The binder covered a surface of a CASTOR ACT domain-containing protein from Bacilli, made up of one face of a helix, the strands beside it and nearby loops. It met this surface with two helices and the loop between them. Every structure and binding outcome described here was predicted by computation, and none was measured.

Target sequence: MKLQIDKTNYTIAKFPPNFPMPASLQGESQFTSITYTPEECSIVAPTNIINAAQAEAAEPDWFLLKIEGILDFSLTGILNKITTPLAEKEISIFAISTYNTDYILMKQSDLALATETLVTAGYEIS

Starting binder sequence: SNLPPAEIVRRLKKLLVLLADILAENKNPKVQEEMFKGYMAVLKRAYRVQKKISPKEAEKLYKEHGKLGEEAYEKAKRNN

Backbone model:
Amino acid sequence: MKLQIDKTNYTIAKFPPNFPMPASLQGESQFTSITYTPEECSIVAPTNIINAAQAEAAEPDWFLLKIEGILDFSLTGILNKITTPLAEKEISIFAISTYNTDYILMKQSDLALATETLVTAGYEIS
Amino acid sequence: SNLPPAEIVRRLKKLLVLLADILAENKNPKVQEEMFKGYMAVLKRAYRVQKKISPKEAEKLYKEHGKLGEEAYEKAKRNN
């Protein structure tokens, strides 16, 4: 199974639940995620395009790990198999699932430990 | 995993190059320091595995990738 690193500096930020869709995310070619719940608007985006000043809370300095390809919905435990060795090393994760695949954000300060852990577990990382 | 030691070393060497490239572009001094510490930990792991195969090649690996990591960290500091 192949994993792709996106070295872009990502920020994870919390906004009020009625926060309007930022125009800066429209047409963005890099990964972005906006999730609205009754309690919050949660945004993951490149640090340079996110308005942290308007956020209730923001955590910069994340990197993104993508599971390469398109995962069949019948597949089970793929995310769990990847995240279990990370949890054993006490690495904090922020996971986002899309129609095609899963994305895992981790702190840039954990980059080397996380990637070494996954490589030695048998994953290919590019 | 059931990877042979030579394959583990090959993968860790490839990872060290990737980690150095990422470190060199980092702009946060605190993160840079942690990235470099992590780089050196990976290098020490690669060294230990390579030493079981060839101690001579392990010393060469450590010298070459040690230099790579130090150069990446110095480049990163110029972003500050």

In the starting model, binder helix 1 lay along the target helix from L111 to V119 and reached across to target I5 and K7. The binder loop met target D61 and Q108, and helix 2 ran back past target S109, A112 and E116. Each candidate carried one binder edit and was compared with the baseline, the best design up to that point.

## Candidate 1: L18I

Predicted affinity for the target increased following L18I, with the starting design as reference. Leucine at this helix 1 position had rested against target I5, whereas isoleucine also reached target K7 and S126. Binder K14 gained contact with target S126, and binder S1 and R45 lost some packing. Branching nearer the backbone probably suited this patch of the target. The edit was carried forward.

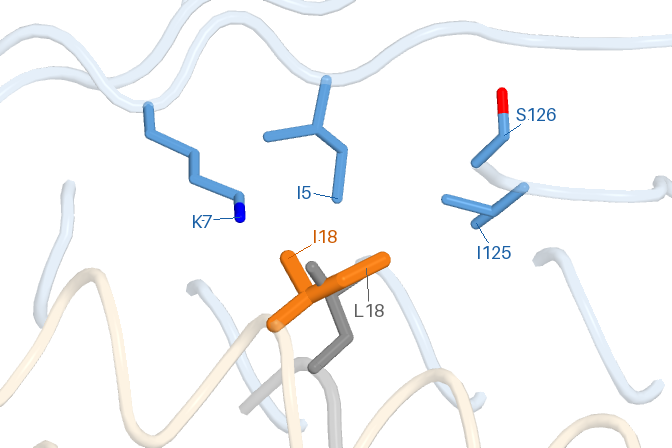
L18I with target I5, K7, I125 and S126; close-ups show the old side chain in gray, the new one in orange and target residues in blue. In every panel, a dashed line is a polar contact in that particular model; the text counts only contacts that most of the models share.

## Candidate 2: M35I

The M35I variant's predicted binding fell far short of the baseline. Both side chains leaned on target Q108 from helix 2, so the contacts did not explain the loss. The shorter, branched isoleucine may have fitted less well than the flexible methionine, which was retained.

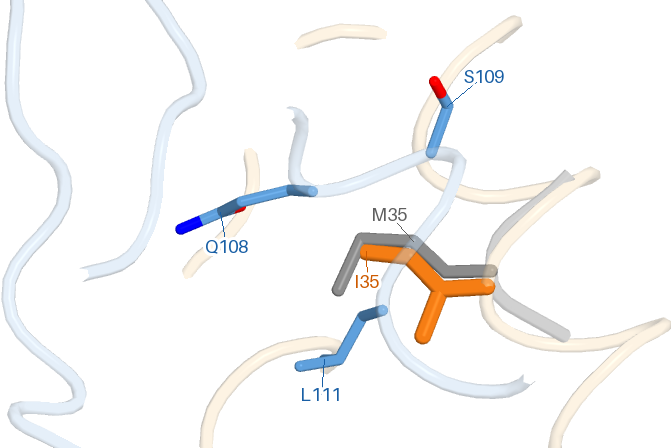
M35I with target Q108, S109 and L111.

## Candidate 3: I22Y

In terms of modelled binding, I22Y made the binder far inferior to the baseline. Isoleucine in helix 1 had contacted target K7, Q108 and L111. Tyrosine spread to target I5, D6 and F63 and hydrogen-bonded to target Q108 and the K7 backbone, but binder I18 lost target I5 and K7, and binder K14 lost target S126. The ring apparently made its contacts at its neighbours' expense, and the edit was dropped.

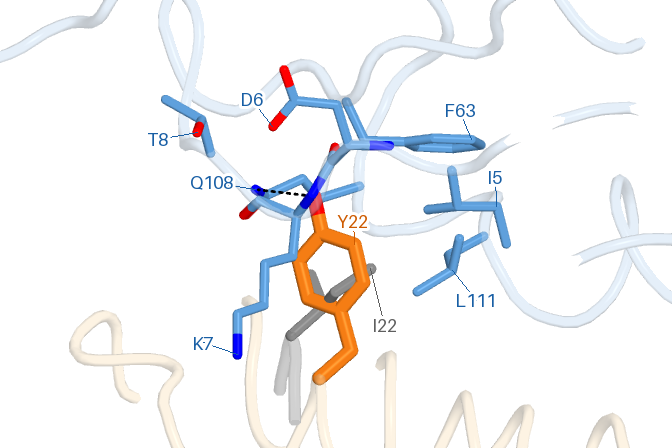
I22Y with target I5, D6, K7, F63, Q108 and L111.

## Candidate 4: V42H

Following V42H, the complex showed impaired binding in the prediction. Histidine, like valine, sat against target E116 from helix 2, while binder R11 shifted from target V119 to E124. A larger, polar ring may have altered how the binder seated on the target helix. Valine was kept.

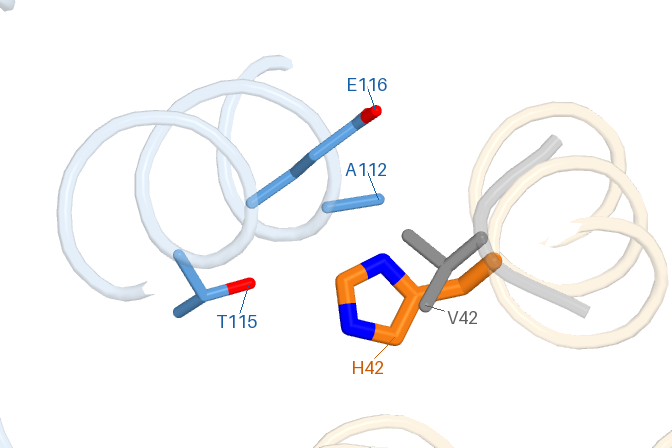
V42H with target A112, T115 and E116.

## Candidate 5: R45H

With R45H, computed binding went up. Arginine in helix 2 had formed a salt bridge with target E116; histidine made a hydrogen bond to it instead, and binder S1 regained target A121. The shorter side chain may have engaged the carboxylate with less loss of flexibility. The baseline became L18I/R45H.

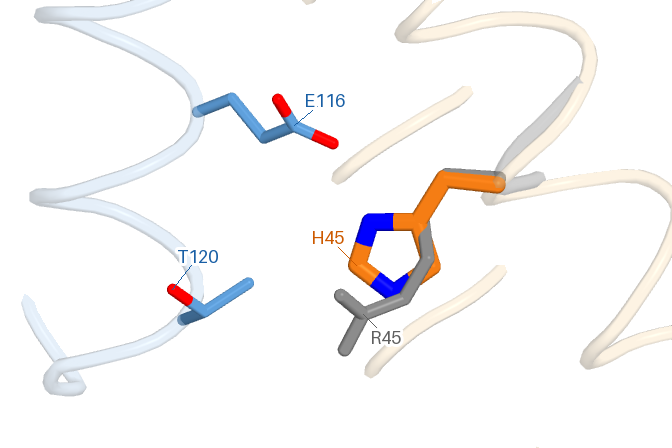
R45H with target E116 and T120.

## Candidate 6: E34Q

Predicted affinity was maintained following E34Q, relative to the baseline. Glutamate and glutamine both lay against target S109 from helix 2. Because they are similar in shape, the result suggested that the negative charge contributed little here. The edit was not carried forward.

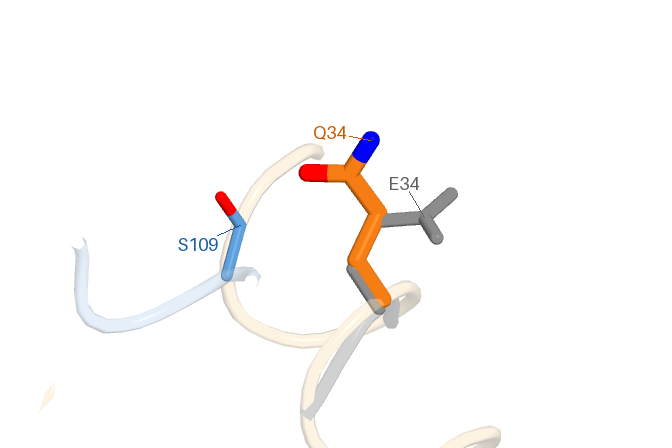
E34Q with target S109.

## Candidate 7: V42H

The V42H variant, now made on L18I/R45H, greatly underperformed the baseline in predicted binding. Here valine had contacted both target A112 and E116, and histidine kept only E116. Binder L15 rearranged its contacts, and binder R11 lost its hydrogen bond to the target G122 backbone. The ring again seemed to fit poorly against the target helix and was not adopted.

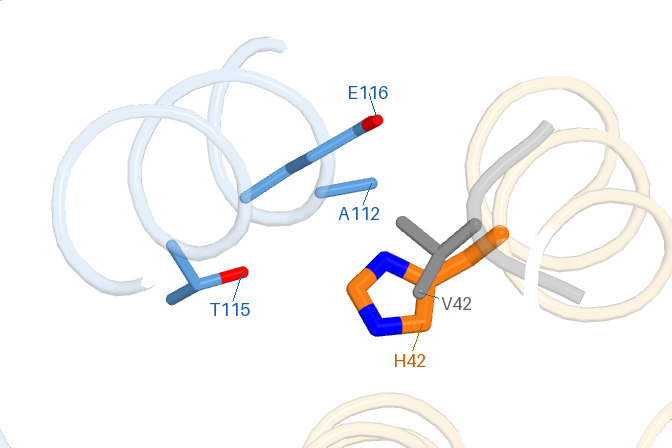
V42H with target A112, T115 and E116.

## Candidate 8: N26Q

N26Q was predicted to leave the binder far inferior to the baseline. The loop asparagine had hydrogen-bonded to target D61 and Q108, whereas glutamine only grazed Q108. Binder N28 picked up target D61, but binder K14, I18 and D21 each lost packing. One extra methylene probably put the amide out of position, and asparagine stayed.

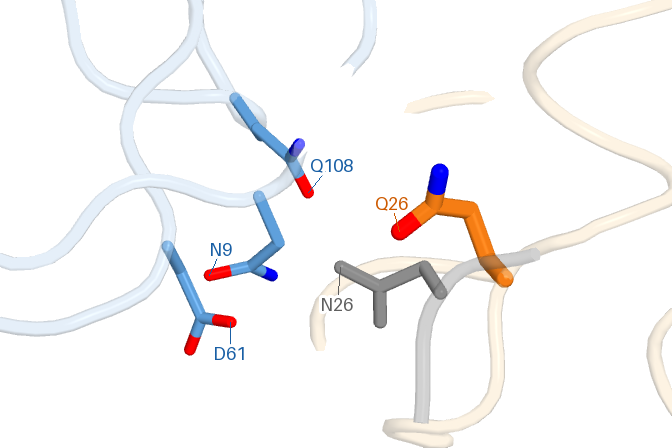
N26Q with target N9, D61 and Q108.

## Candidate 9: M35Q

Following M35Q, the modelled complex showed weaker binding than the baseline. Glutamine replaced methionine's packing against target Q108 with hydrogen bonds to that residue's side chain and backbone, and helix 1 lost contacts with target I5, K7 and S126. The new bonds may not have repaid the cost of removing an amide from water. The edit was dropped.

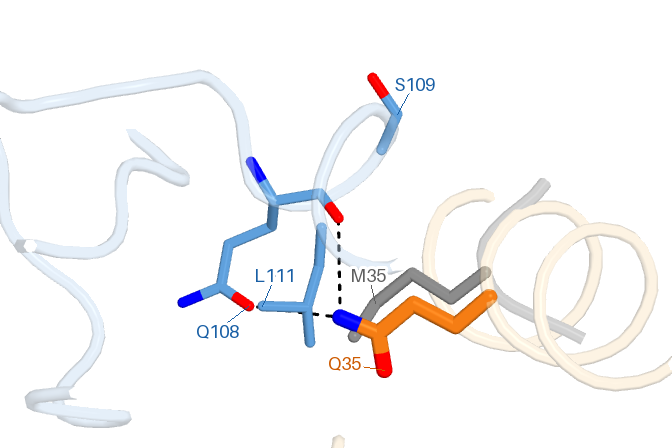
M35Q with target Q108, S109 and L111.

## Candidate 10: I22Y

With I22Y, this time on L18I/R45H, predicted binding went down sharply. Tyrosine kept isoleucine's contacts with target I5, K7 and L111, adding target D6 and a hydrogen bond to the K7 backbone. Binder K14, I18 and D21 all lost packing, which again pointed to crowding along helix 1. Isoleucine was retained.

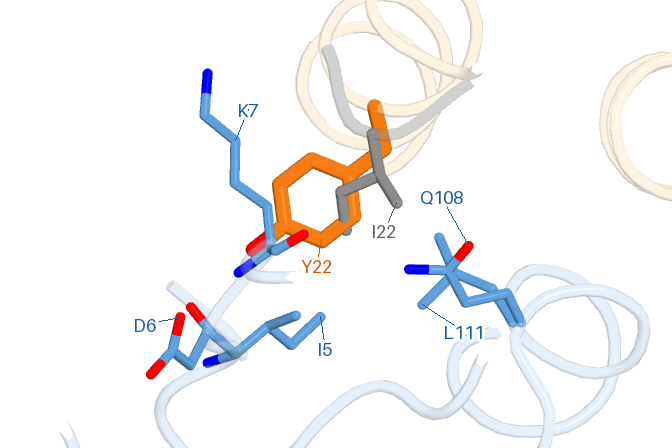
I22Y with target I5, D6, K7, Q108 and L111.

## Candidate 11: S1T

Computed affinity remained near the baseline following S1T. The binder's first residue exchanged contact with target A121 for contact with target G122. Chain ends are often mobile, and neither contact appeared to matter much. The baseline was unchanged.

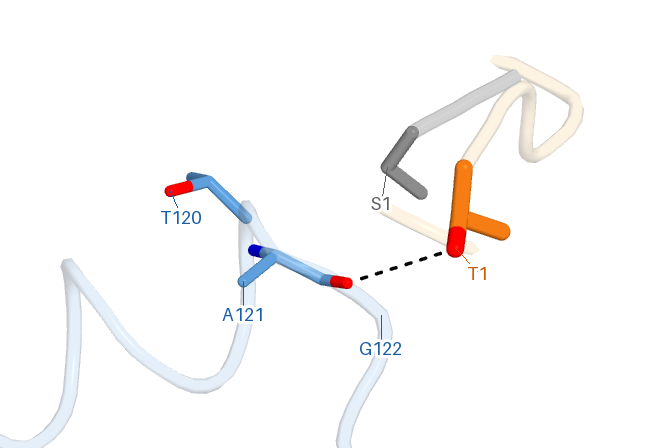
S1T with target T120, A121 and G122.

## Candidate 12: N26T

The N26T variant's predicted binding underperformed the baseline. Threonine made only marginal contact with target Q108, giving up asparagine's hydrogen bonds to it and to target D61. Binder N28 bonded to D61 instead, and binder I18 lost target I5. Threonine was probably too short to bridge both partners, and it was not kept.

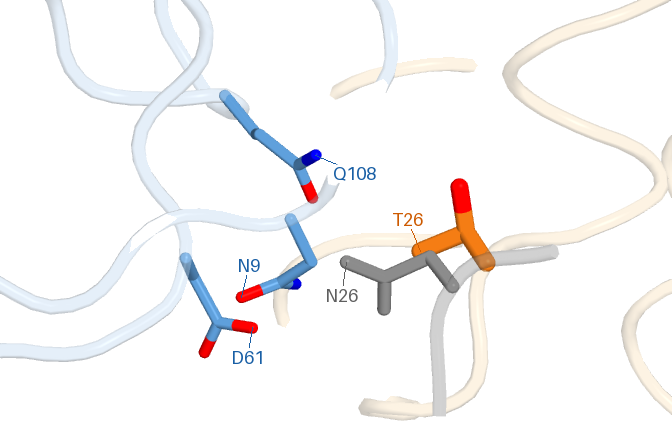
N26T with target N9, D61 and Q108.

## Candidate 13: G38W

In terms of expected binding, G38W made the binder far inferior to the baseline. Glycine in helix 2 had lain just within reach of target A112, and with tryptophan the binder could not be placed reliably on the target. No new contacts could therefore be interpreted, although a lack of room for the indole was a plausible cause. Glycine stayed.

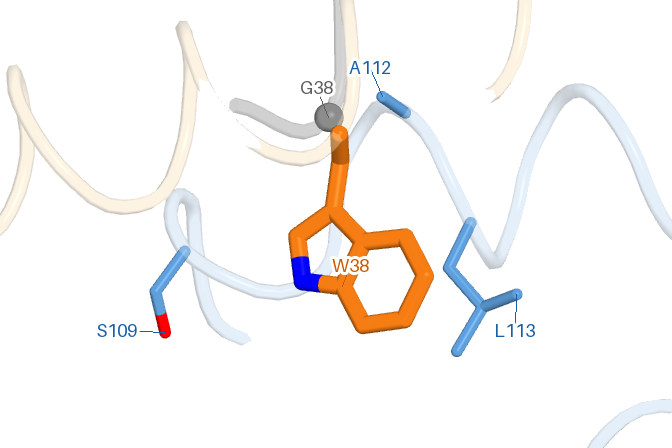
G38W with target S109, A112 and L113.

## Candidate 14: V42K

Following V42K, the complex showed severely impaired binding in the prediction. Valine had nestled against target A112 and E116, while the lysine variant gave no dependable bound arrangement. Although lysine could in principle pair with that glutamate, this result and those for histidine suggested a preference for a compact, nonpolar side chain. The edit was discarded.

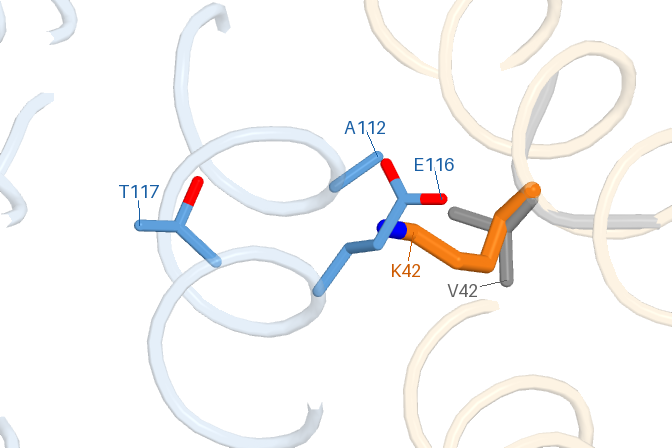
V42K, overlaid on the baseline's pose, with target A112, E116 and T117.

## Candidate 15: E34H

With E34H, modelled binding went down. Histidine preserved the contact with target S109, but binder S1, K14 and I18 lost target A121, S126 and I5, respectively. Since neutral glutamine had been tolerated, the ring's shape was a likelier cause than the loss of charge. Glutamate was retained.

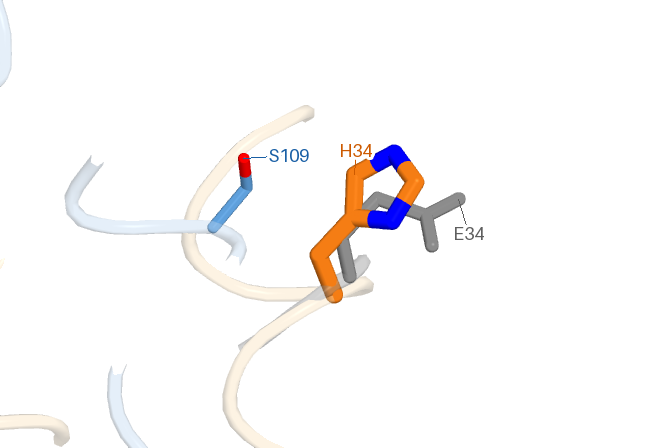
E34H with target S109.

## Candidate 16: M35T

Predicted affinity decreased greatly from the baseline following M35T. Methionine had pressed against target Q108, whereas threonine only brushed target Q108 and A112. A salt bridge gained between binder E25 and target K7 did not compensate. Threonine and isoleucine both fared worse than glutamine here, suggesting a need for a long side chain without a branch near the backbone. Methionine stayed.

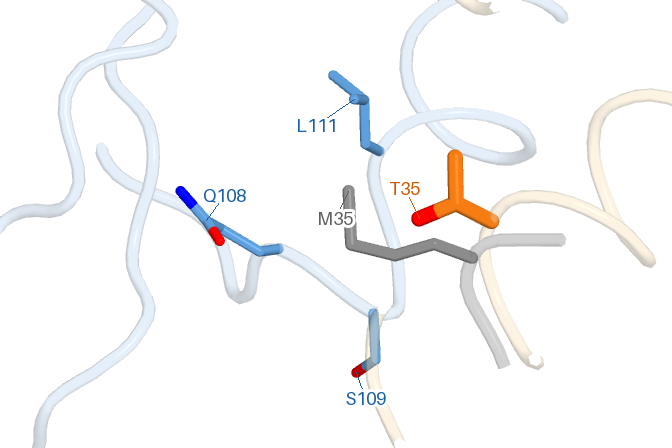
M35T with target Q108, S109 and L111.

## Candidate 17: N26W

The N26W variant's computed binding fell far below the baseline. Tryptophan covered target T8, N9, D61 and Q108 and hydrogen-bonded to D61, but lacked asparagine's bond to Q108. Binder K14, I18 and D21 also lost packing. Broader coverage apparently could not replace the small polar bridge, and the edit was dropped.

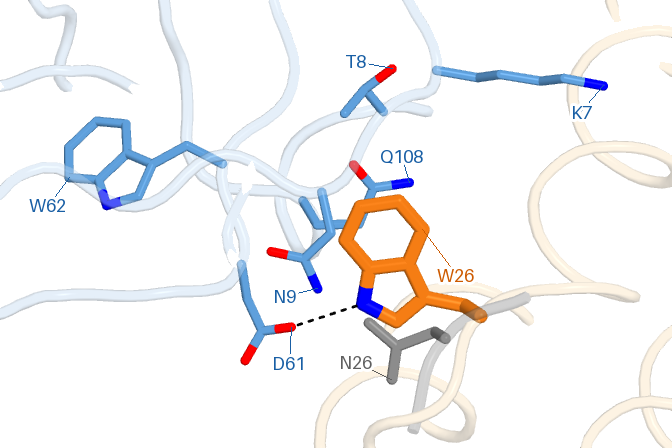
N26W with target K7, T8, N9, D61, W62 and Q108.

## Candidate 18: L19I

L19I was predicted to make the binder superior to the baseline. Both isomers contacted target L111 and A112 from helix 1, and the differences lay elsewhere. Binder L15 exchanged target E116 for the nonpolar V119 and I125, binder I22 gained target Q108, and binder S1 lost target A121. The benefit may have come from a better seating of helix 1. The edit was carried forward.

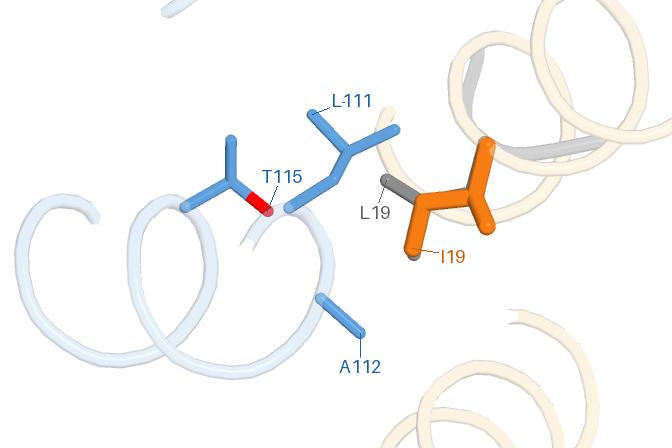
L19I with target L111, A112 and T115.

## Candidate 19: A41K

Following A41K, the modelled complex showed essentially unchanged binding. Alanine and lysine at this helix 2 position both made only glancing contact with target E116, and no salt bridge formed. The position seemed too peripheral for the added charge to help, and the edit was not adopted.

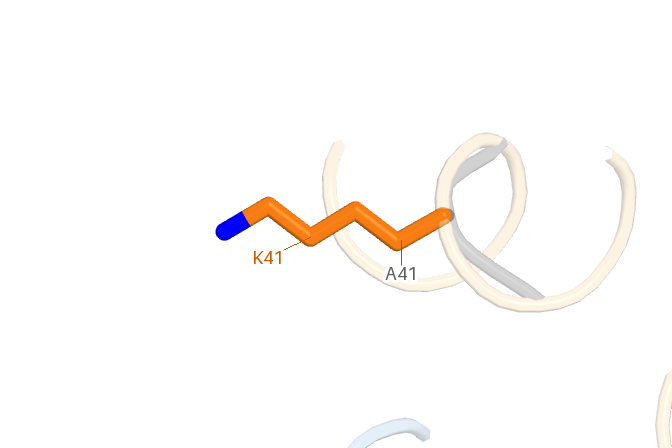
A41K, with no target residue near enough to be drawn.

## The final design and the target's preferences

The best design overall was L18I/L19I/R45H. Its predicted binding was far better than that of the starting design, and its interface was modelled with confidence.

Final binder sequence: SNLPPAEIVRRLKKLLVIIADILAENKNPKVQEEMFKGYMAVLKHAYRVQKKISPKEAEKLYKEHGKLGEEAYEKAKRNN

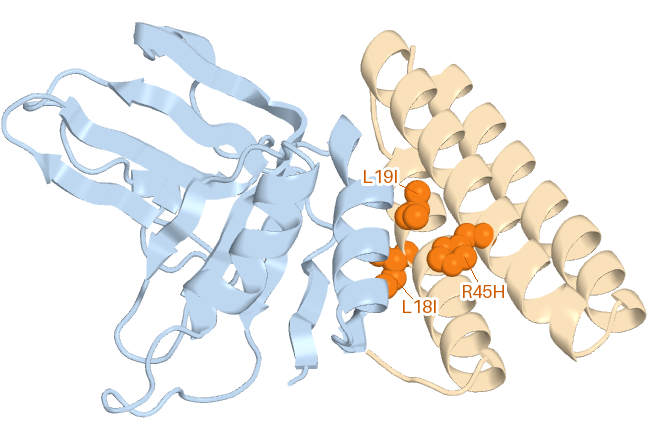
The whole final complex, with the target in pale blue, the binder in pale orange and the side chains of L18I/L19I/R45H as orange spheres.

The predictions favored an aliphatic face on binder helix 1, with L15, I18, I19 and I22 covering target I5, K7, L111, A112, T115, V119 and I125. Isoleucine was preferred to leucine at binder positions 18 and 19, and to tyrosine at 22. Polar contacts bordered this face, although no edit tested them: binder R10 and D21 formed salt bridges with target E124 and K7, respectively, and binder R11 hydrogen-bonded to the backbone of target G122 and Y123.

In the binder loop, the predictions favored asparagine at 26, the only residue tried there that hydrogen-bonded to both target D61 and Q108. On helix 2 they favored long, flexible methionine at 35 against target Q108, glycine over tryptophan at 38, compact valine at 42 against target A112 and E116, and histidine over arginine at 45 as the partner of target E116. Binder position 34 accepted glutamate or glutamine better than histidine, while positions 1 and 41 were indifferent to the edits tried.

The changes to avoid, by these predictions, were added bulk at binder positions 22, 38 and 42, β-branched or polar replacements at 35, and loss of the double hydrogen bond at 26. Extra contacts at an edited residue did not improve predicted binding when helix 1 lost its packing along the target's strands.